# An antibody Fv against archaeal translation initiation factor 1A

Our starting design was an antibody Fv whose heavy and light chains both reached the target, archaeal translation initiation factor 1A. None of these binders was made or tested, so every structure and binding effect is a prediction.

The target: MTTNFKKKKPKNFKKNKTFDPTQPIRLRLPRTGELLGVVDQRLGFGKTRVICSDKKIRVCRVPGKLRRSVSAYEGTFCIVKPWEVQSDEKGDVIYTYTRHQAALMQTKGYLKELES

The starting design: VH: QVQLTESGPGLVAPSQSLSITCTVSGFSLSDSKMHWVRQPPGKGLEWLVVIGPLGGKYYNSALKSRLSISKDNSKSQVFLKMNSLQTDDTAMYYCARGYSLKYWGQGTTLTVSS VL: DIELTQSPATLSVTPGDSVSLSCRASQSISKFFHWYQQKSHESPRLLIKYGSDLNSGIPSRFSGSGSGTDFTLSINSVETEDFGMYFCQQSSDPPLTFGGGTKLEIK

Folding the sequences together gives this model.
């Protein structure tokens, strides 16, 4: 019986739950109806003024589960979902980027409307 | 307490280069938008350049060929270089912080004269 | 570049008068617009940010209004400490630009 198998392996590996540093870092990008933003100022009472990629300034709610010291300071990058009412003035912060994530977003060219 | 302090050479001859440092305290440069703005004696304010929290830069196009901005986050310093100085570069030079320039240094005077 | 045109160039007033300073942008800048005061031999001082938001520590006699292209700084009952230069500034599009200034002086 021949054992002359060519060593061409099937390539369906799964089940590795450990973070693999060779995999690309997944970035949360804005979806339809969402905007990139940068925090201008904390306003208190769970609210933040955000400069948005559509060149509008919104007062945004920050949900309790997203309240972090990073999202509260000037210069934090985030994703904003405008409200359906007063959509040019109001929104929700639905995601905040870490400093490392924001640096990667900049490298990929996603922050050009907010950089300057 | 937020503080910005400019330091520079004061007097420079024409055609030479300017190097000015803004030293900051009370905040992190890695979170900050930093600007250079100048004001010739008795005249208005002219914006020169910005460096963003992530190191993105934008130069006033009229001066872009002569300007360079950089920063050292660990030393809390922002640097301005300007080449090929002329007498009309004589001005007070300010560093400023923010999206709405809330914080300003005291400024440092540059005189370009023979 | 977005040009900002301030008017008038000079206002001569008596303390207690109320005044308005105008700044017009060459194109819409939404509310990316700020007012500064500068006294002799001092750095500029932010008064109003984003068209109408009073900066902390600024007296309430100062107020700002406008959006888009036309902006106004109002000073209700001018005090002697208010004399000096006033500059407008836009932050909508780089390069950031300043108006030419309005001098508020004692009559």
């Amino acid at each position: 019986m021949t054992t002359n198998f060519k060593k061409k392996k099937p390539k369906n590996f799964k089940k590795n739950k450990t973070f693999d540093p060779t995999q690309p870092i997944r970035l949360r990008l804005p979806r339809t109806g969402e905007l990139l933003g940068v925090v201008d100022q904390r306003l208190g009472f769970g609210k933040t003024r955000v400069i948005c990629s559509d060149k509008k300034i919104r007062v945004c709610r920050v949900p309790g589960k997203l309240r972090r010291s990073v999202s509260a300071y000037e210069g934090t990058f985030c994703i904003v979902k405008p409200w359906e009412v007063q959509s040019d003035e109001k929104g929700d912060v639905i995601y905040t980027y870490t400093r490392h994530q924001a640096a990667l977003m900049q490298t990929k060219g996603y922050l050009k409307e907010l950089e300057s | 307490q937020v503080q910005l302090t400019e330091s520079g050479p004061g007097l420079v001859a024409p055609s030479q280069s300017l190097s000015i440092t803004c030293t900051v305290s009370g905040f992190s440069l890695s979170d900050s938008k930093m600007h250079w703005v100048r004001q010739p004696p008795g005249k208005g304010l002219e914006w020169l350049v910005v460096i963003g929290p992530l190191g993105g830069k934008y130069y006033n196009s009229a001066l872009k060929s002569r300007l360079s901005i950089s920063k050292d986050n660990s030393k809390s310093q922002v640097f301005l270089k300007m080449n090929s100085l002329q007498t009309d570069d004589t001005a007070m030079y300010y560093c400023a912080r923010g999206y709405s320039l809330k914080y300003w240094g005291q400024g440092t005077t540059l005189t370009v004269s023979s | 570049d977005i040009e900002l045109t301030q008017s008038p160039a000079t206002l001569s007033v008596t303390p207690g008068d109320s005044v308005s300073l105008s700044c017009r942008a060459s194109q819409s800048i939404s509310k990316f617009f700020h007012w500064y005061q500068q006294k002799s031999h001092e750095s500029p001082r932010l008064l109003i940010k984003y068209g109408s938001d009073l900066n902390s520590g600024i007296p309430s006699r100062f107020s700002g209004s406008g959006s888009g292209t036309d902006f106004t700084l109002s000073i209700n009952s001018v005090e002697t400490e208010d004399f000096g230069m006033y500059f407008c500034q836009q932050s909508s599009d780089p390069p950031l630009t300043f108006g030419g200034g309005t001098k508020l002086e004692i009559k």

Residues are numbered sequentially along each chain. On the helical side of the site, heavy-chain S30 and D31 met target R99, and heavy-chain L54 lay against target F77, A102 and Q106. Heavy-chain K33 and Y58 and light-chain P94 gathered around S116, at the end of the target sequence.

Over the target's strands, heavy-chain Y99 covered V38 and I51, while light-chain F32 and Y50 shared I57. Salt bridges joined heavy-chain R97, light-chain D53 and light-chain D93 to target E74, R49 and K55, respectively.

## The heavy-chain loops

Following heavy-chain K33L/R97N, the complex was predicted to be far less stable than the starting one. K33 had hydrogen-bonded to the backbone of target S116, and R97 had paired with target E74. The mutant could not be placed reliably, so its new contacts were unknown. Losing these positive charges near acidic target residues may have mattered, but the two effects could not be separated.

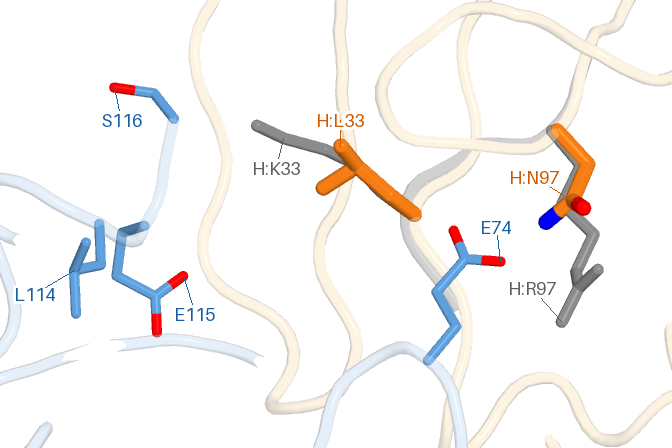
Heavy-chain K33L/R97N is overlaid on the earlier pose near target E74, E115 and S116, with old side chains in gray, new ones in orange and target residues in blue. Each close-up shows one of several predicted models, with close polar atoms joined by dashes; the text goes by what most predictions agree on, which may be fewer bonds.

Under heavy-chain L54R, the modelled interface became much weaker. The leucine in CDR-H2 had rested against target F77, A102 and Q106, and no dependable pose emerged with arginine. A long, charged side chain probably suited this largely nonpolar patch poorly.

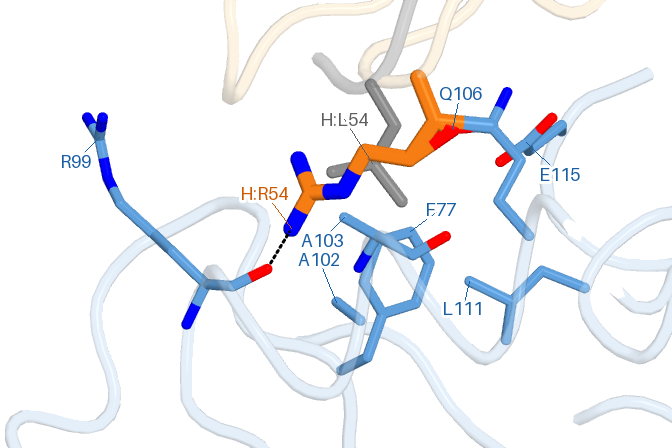
Heavy-chain L54R is shown with target F77, A102, A103 and Q106.

With heavy-chain G56F/R97G, predicted binding deteriorated sharply. G56 had only grazed target Q106 and E115, and the mutant's position was uncertain. A phenyl ring might have crowded that spot, while glycine at 97 gave up the salt bridge to target E74. Either could have been responsible.

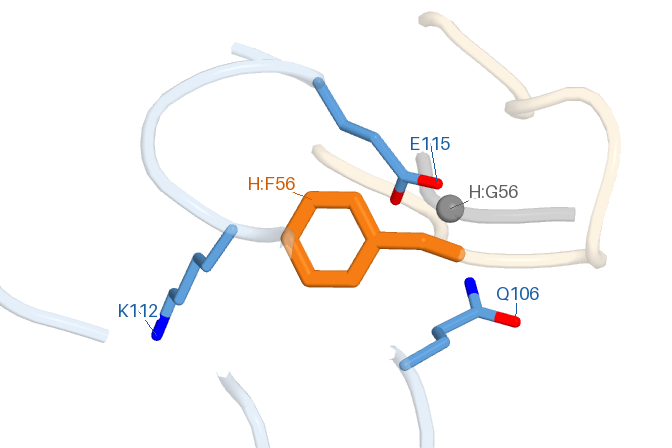
Heavy-chain G56F is shown beside target Q106, K112 and E115.

Heavy-chain L54N/Y99H and light-chain F32K, placed together in the starting design, shifted computed binding very unfavorably. L54 had covered target F77, Y99 had covered target V38 and I51, and F32 had lain across target I51 and K55 through I57. No trustworthy pose remained. Making all these contacts more polar at once plausibly cost hydrophobic burial, though no single mutation could be blamed.

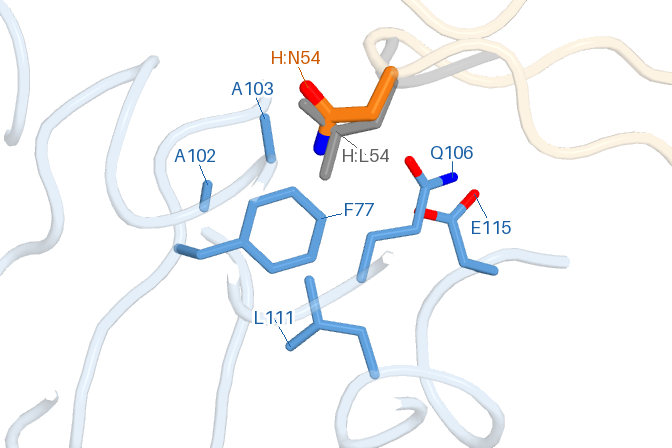
Heavy-chain L54N is overlaid on the earlier pose among target F77, A102 and Q106.

## The light-chain loops and target R99

The binder was next altered by light-chain Y50V, and its predicted grip loosened greatly. This CDR-L2 tyrosine had hydrogen-bonded to target D40 while lying against D40, R49 and I57. The model could not settle on a placement with valine, which presumably lacked both the reach and the hydrogen-bonding group for that job.

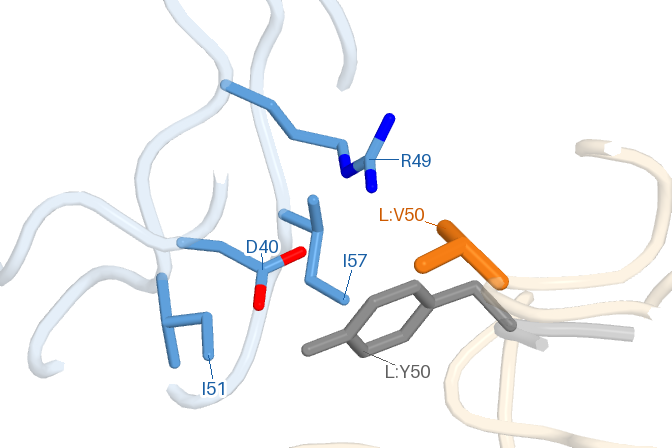
Light-chain Y50V is shown with target D40, R49, I51 and I57.

Following heavy-chain S30D and light-chain Y50H, the computed complex was less stable. D30 still touched target R99, but lost serine's hydrogen bond without forming a salt bridge. H50 kept the contact with target I57 and let go of D40 and R49. Heavy-chain K33 gained a hydrogen bond to the backbone of target E115, which apparently did not compensate.

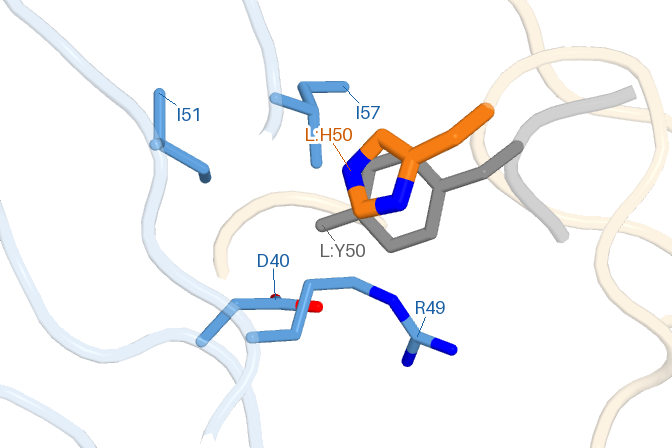
Light-chain Y50H is shown against target D40, R49, I51 and I57.

Under heavy-chain S30E and light-chain K31F/F32I, the predicted interface became neither appreciably stronger nor weaker. E30 formed a salt bridge with target R99, and F31, like the lysine before it, merely brushed target I57. I32 held target K55 and I57 but lost I51 and K56. Light-chain Y50 picked up target I51, while heavy-chain K33 no longer packed against target S116. Gains and losses may have cancelled, and the starting design remained the best so far.

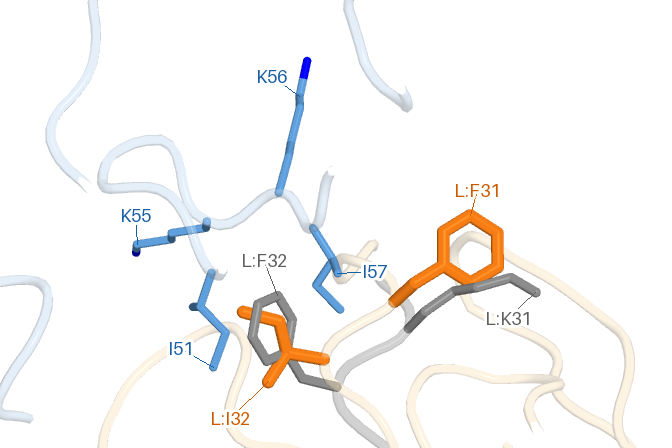
Light-chain K31F/F32I is shown near target I51, K55, K56 and I57.

With heavy-chain L54I/G56K and light-chain Y50F, predicted binding deteriorated. The new contacts could not be read with confidence. Phenylalanine lacked the hydroxyl that tyrosine could offer target D40, isoleucine changed the shape presented to target F77, and lysine added bulk and charge near target Q106. Any of these could have contributed.

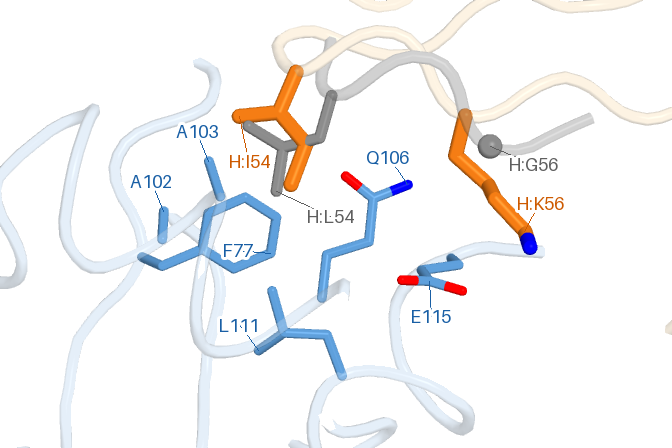
Heavy-chain L54I/G56K is shown with target F77, A102, Q106 and E115.

Heavy-chain S30E, placed alone in the starting design, shifted predicted binding favorably. Serine in CDR-H1 had hydrogen-bonded to target R99, whereas glutamate kept the packing and formed a salt bridge. Glutamate is one methylene longer than aspartate, which may explain why it made the pairing that heavy-chain D30 had missed. This mutant became the best design so far.

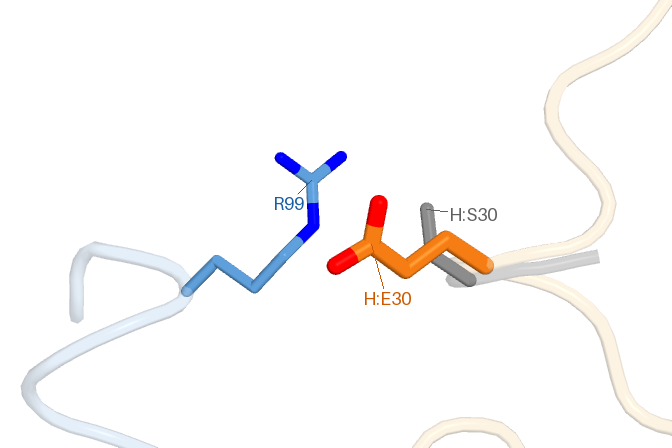
Heavy-chain S30E is shown next to target R99.

## CDR-H3 and the two CDR2 loops

That design was altered by heavy-chain R97K/G98R and light-chain Y50V, and its modelled grip loosened greatly. R97 had paired with target E74, which G98 had scarcely reached, and the mutant gave no reliable pose. Y50V had already been very damaging alone and might have sufficed here, so we learned little about the CDR-H3 mutations.

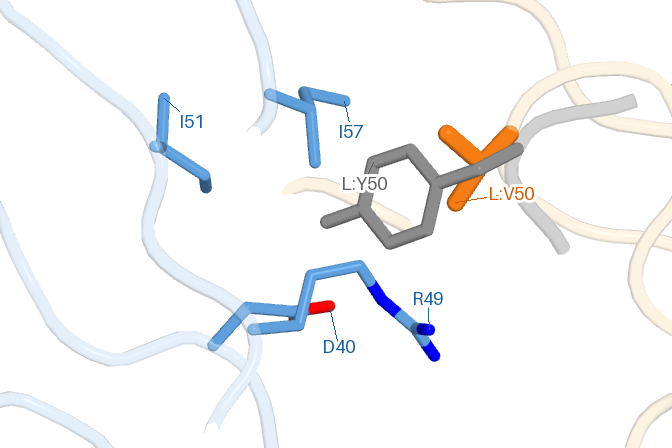
Light-chain Y50V is shown amid target D40, R49, I51 and I57.

Following heavy-chain L54D, the complex was predicted to be far less stable. Leucine's contacts with target F77, A102 and Q106 gave way to an uncertain placement. Both charges had now fared badly here, suggesting that the patch needed a nonpolar side chain.

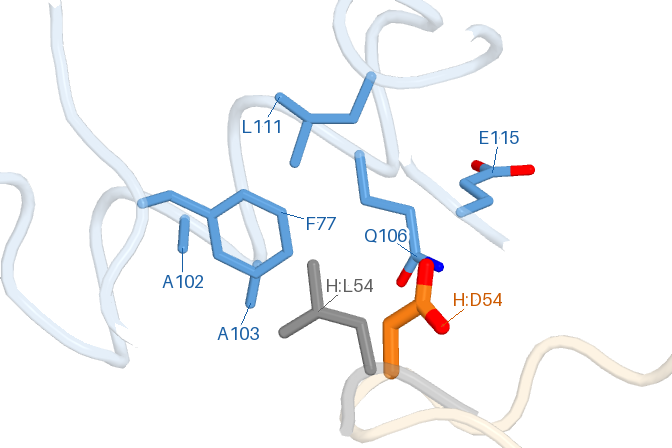
Heavy-chain L54D is overlaid on the earlier pose near target F77, A102 and Q106.

Under light-chain Y50E, the computed interface became much weaker, and its geometry was left unresolved. Glutamate might have attracted target R49, but it would also have faced target D40, tyrosine's hydrogen-bond partner, with a like charge. It also offered no ring to lay against target I57.

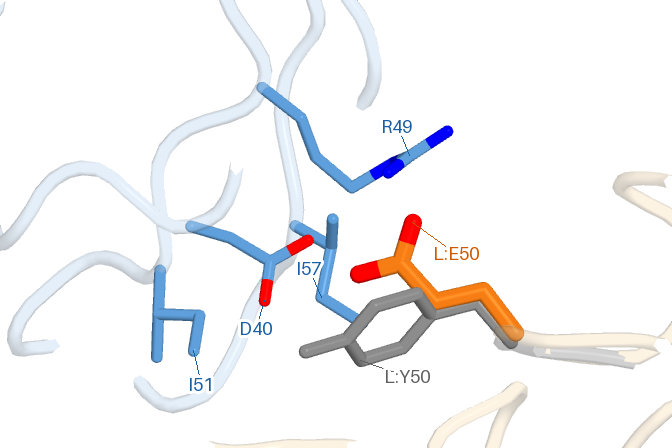
Light-chain Y50E is overlaid on the earlier pose with target D40, R49, I51 and I57.

## The target's strands and chain end

With light-chain F32L/D53V, predicted binding improved over the best design so far. L32 kept target K55 and I57 while releasing I51, and V53 traded a salt bridge with target R49 for packing against it. Light-chain K49 gained a salt bridge with target D40, and heavy-chain Y58 gained contact with target E115. Removing the aspartate may have freed that lysine to pair with the target, although neither mutation was tried alone. Both were carried forward with heavy-chain S30E.

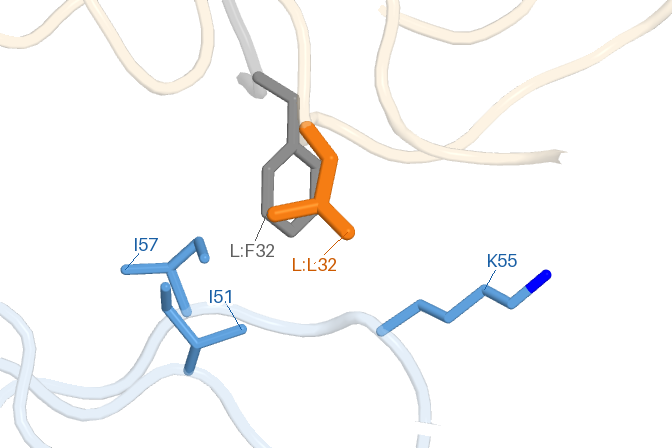
Light-chain F32L is shown with target I51, K55 and I57.

Heavy-chain Y58R/Y99H and light-chain P94K, placed in that design, shifted computed binding favorably. R58 gave up tyrosine's contact with target E115, kept S116 and formed a salt bridge with target E113. H99 covered target V38 and I51 as tyrosine had. K94 hydrogen-bonded to the backbone of target S116, where proline had only packed. Heavy-chain K33 lost its own hydrogen bond there, but it and heavy-chain V50 now packed against S116.

Added positive charge plausibly suited this acidic end of the target, though the credit could not be divided. All three mutations were kept in the best design so far.

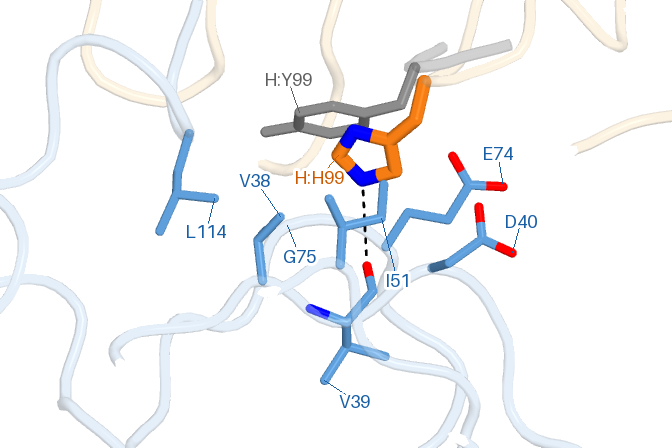
Heavy-chain Y99H is shown near target V38, D40, I51 and E74.

The binder was then altered by heavy-chain L54I and light-chain Y50K/D93F, and its predicted grip loosened greatly. By now L54 also reached target A103 and E115, Y50 lay against target I51 as well as its original partners, and D93 still paired with target K55. With all these contacts disturbed, no credible pose emerged and the cause could not be isolated. The mutations were dropped.

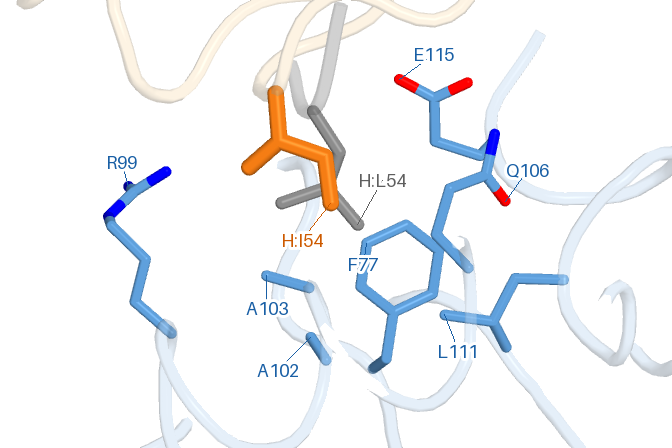
Heavy-chain L54I is overlaid on the earlier pose among target F77, A102, A103, Q106 and E115.

## The whole interface

The best design overall carried heavy-chain S30E/Y58R/Y99H and light-chain F32L/D53V/P94K. It was predicted to bind far better than the start, with a confidently modelled interface.

Its sequence: VH: QVQLTESGPGLVAPSQSLSITCTVSGFSLEDSKMHWVRQPPGKGLEWLVVIGPLGGKRYNSALKSRLSISKDNSKSQVFLKMNSLQTDDTAMYYCARGHSLKYWGQGTTLTVSS VL: DIELTQSPATLSVTPGDSVSLSCRASQSISKLFHWYQQKSHESPRLLIKYGSVLNSGIPSRFSGSGSGTDFTLSINSVETEDFGMYFCQQSSDKPLTFGGGTKLEIK

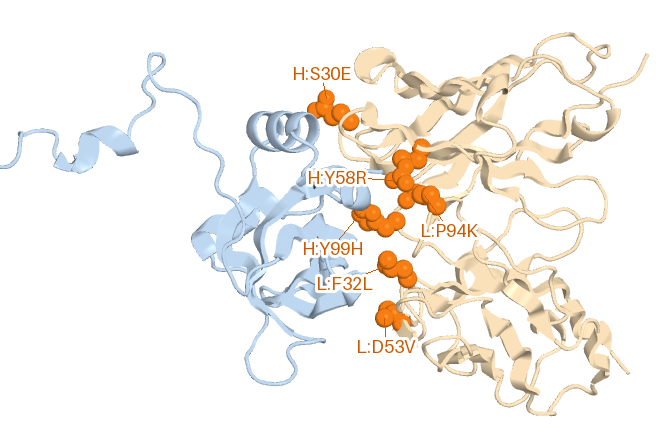
The whole final complex is shown with the target in pale blue, the binder in pale orange and side chains that differ from the start as orange spheres.

So what did this target want? The predictions favored leucine at heavy-chain 54, against target F77 and the neighboring helix, and tyrosine at light-chain 50, hydrogen-bonding to target D40 while covering R49, I51 and I57. Every mutant that changed either fared worse, though the conservative replacements came only in combinations.

Around those anchors, the predictions favored complementary charge: glutamate at heavy-chain 30 joining heavy-chain D31 at target R99, light-chain D93 facing target K55, and light-chain K49 facing target D40. As parts of combinations, they also favored basic residues at heavy-chain 58 and light-chain 94 near target E113 and S116, modest nonpolar side chains at light-chain 32 and 53, and histidine at heavy-chain 99 over target V38 and I51.

The clearest things to avoid were charge at heavy-chain 54 and a small or acidic side chain at light-chain 50. Replacing heavy-chain R97 also accompanied large predicted losses, but it was never changed alone, and its salt bridge was absent from the final model.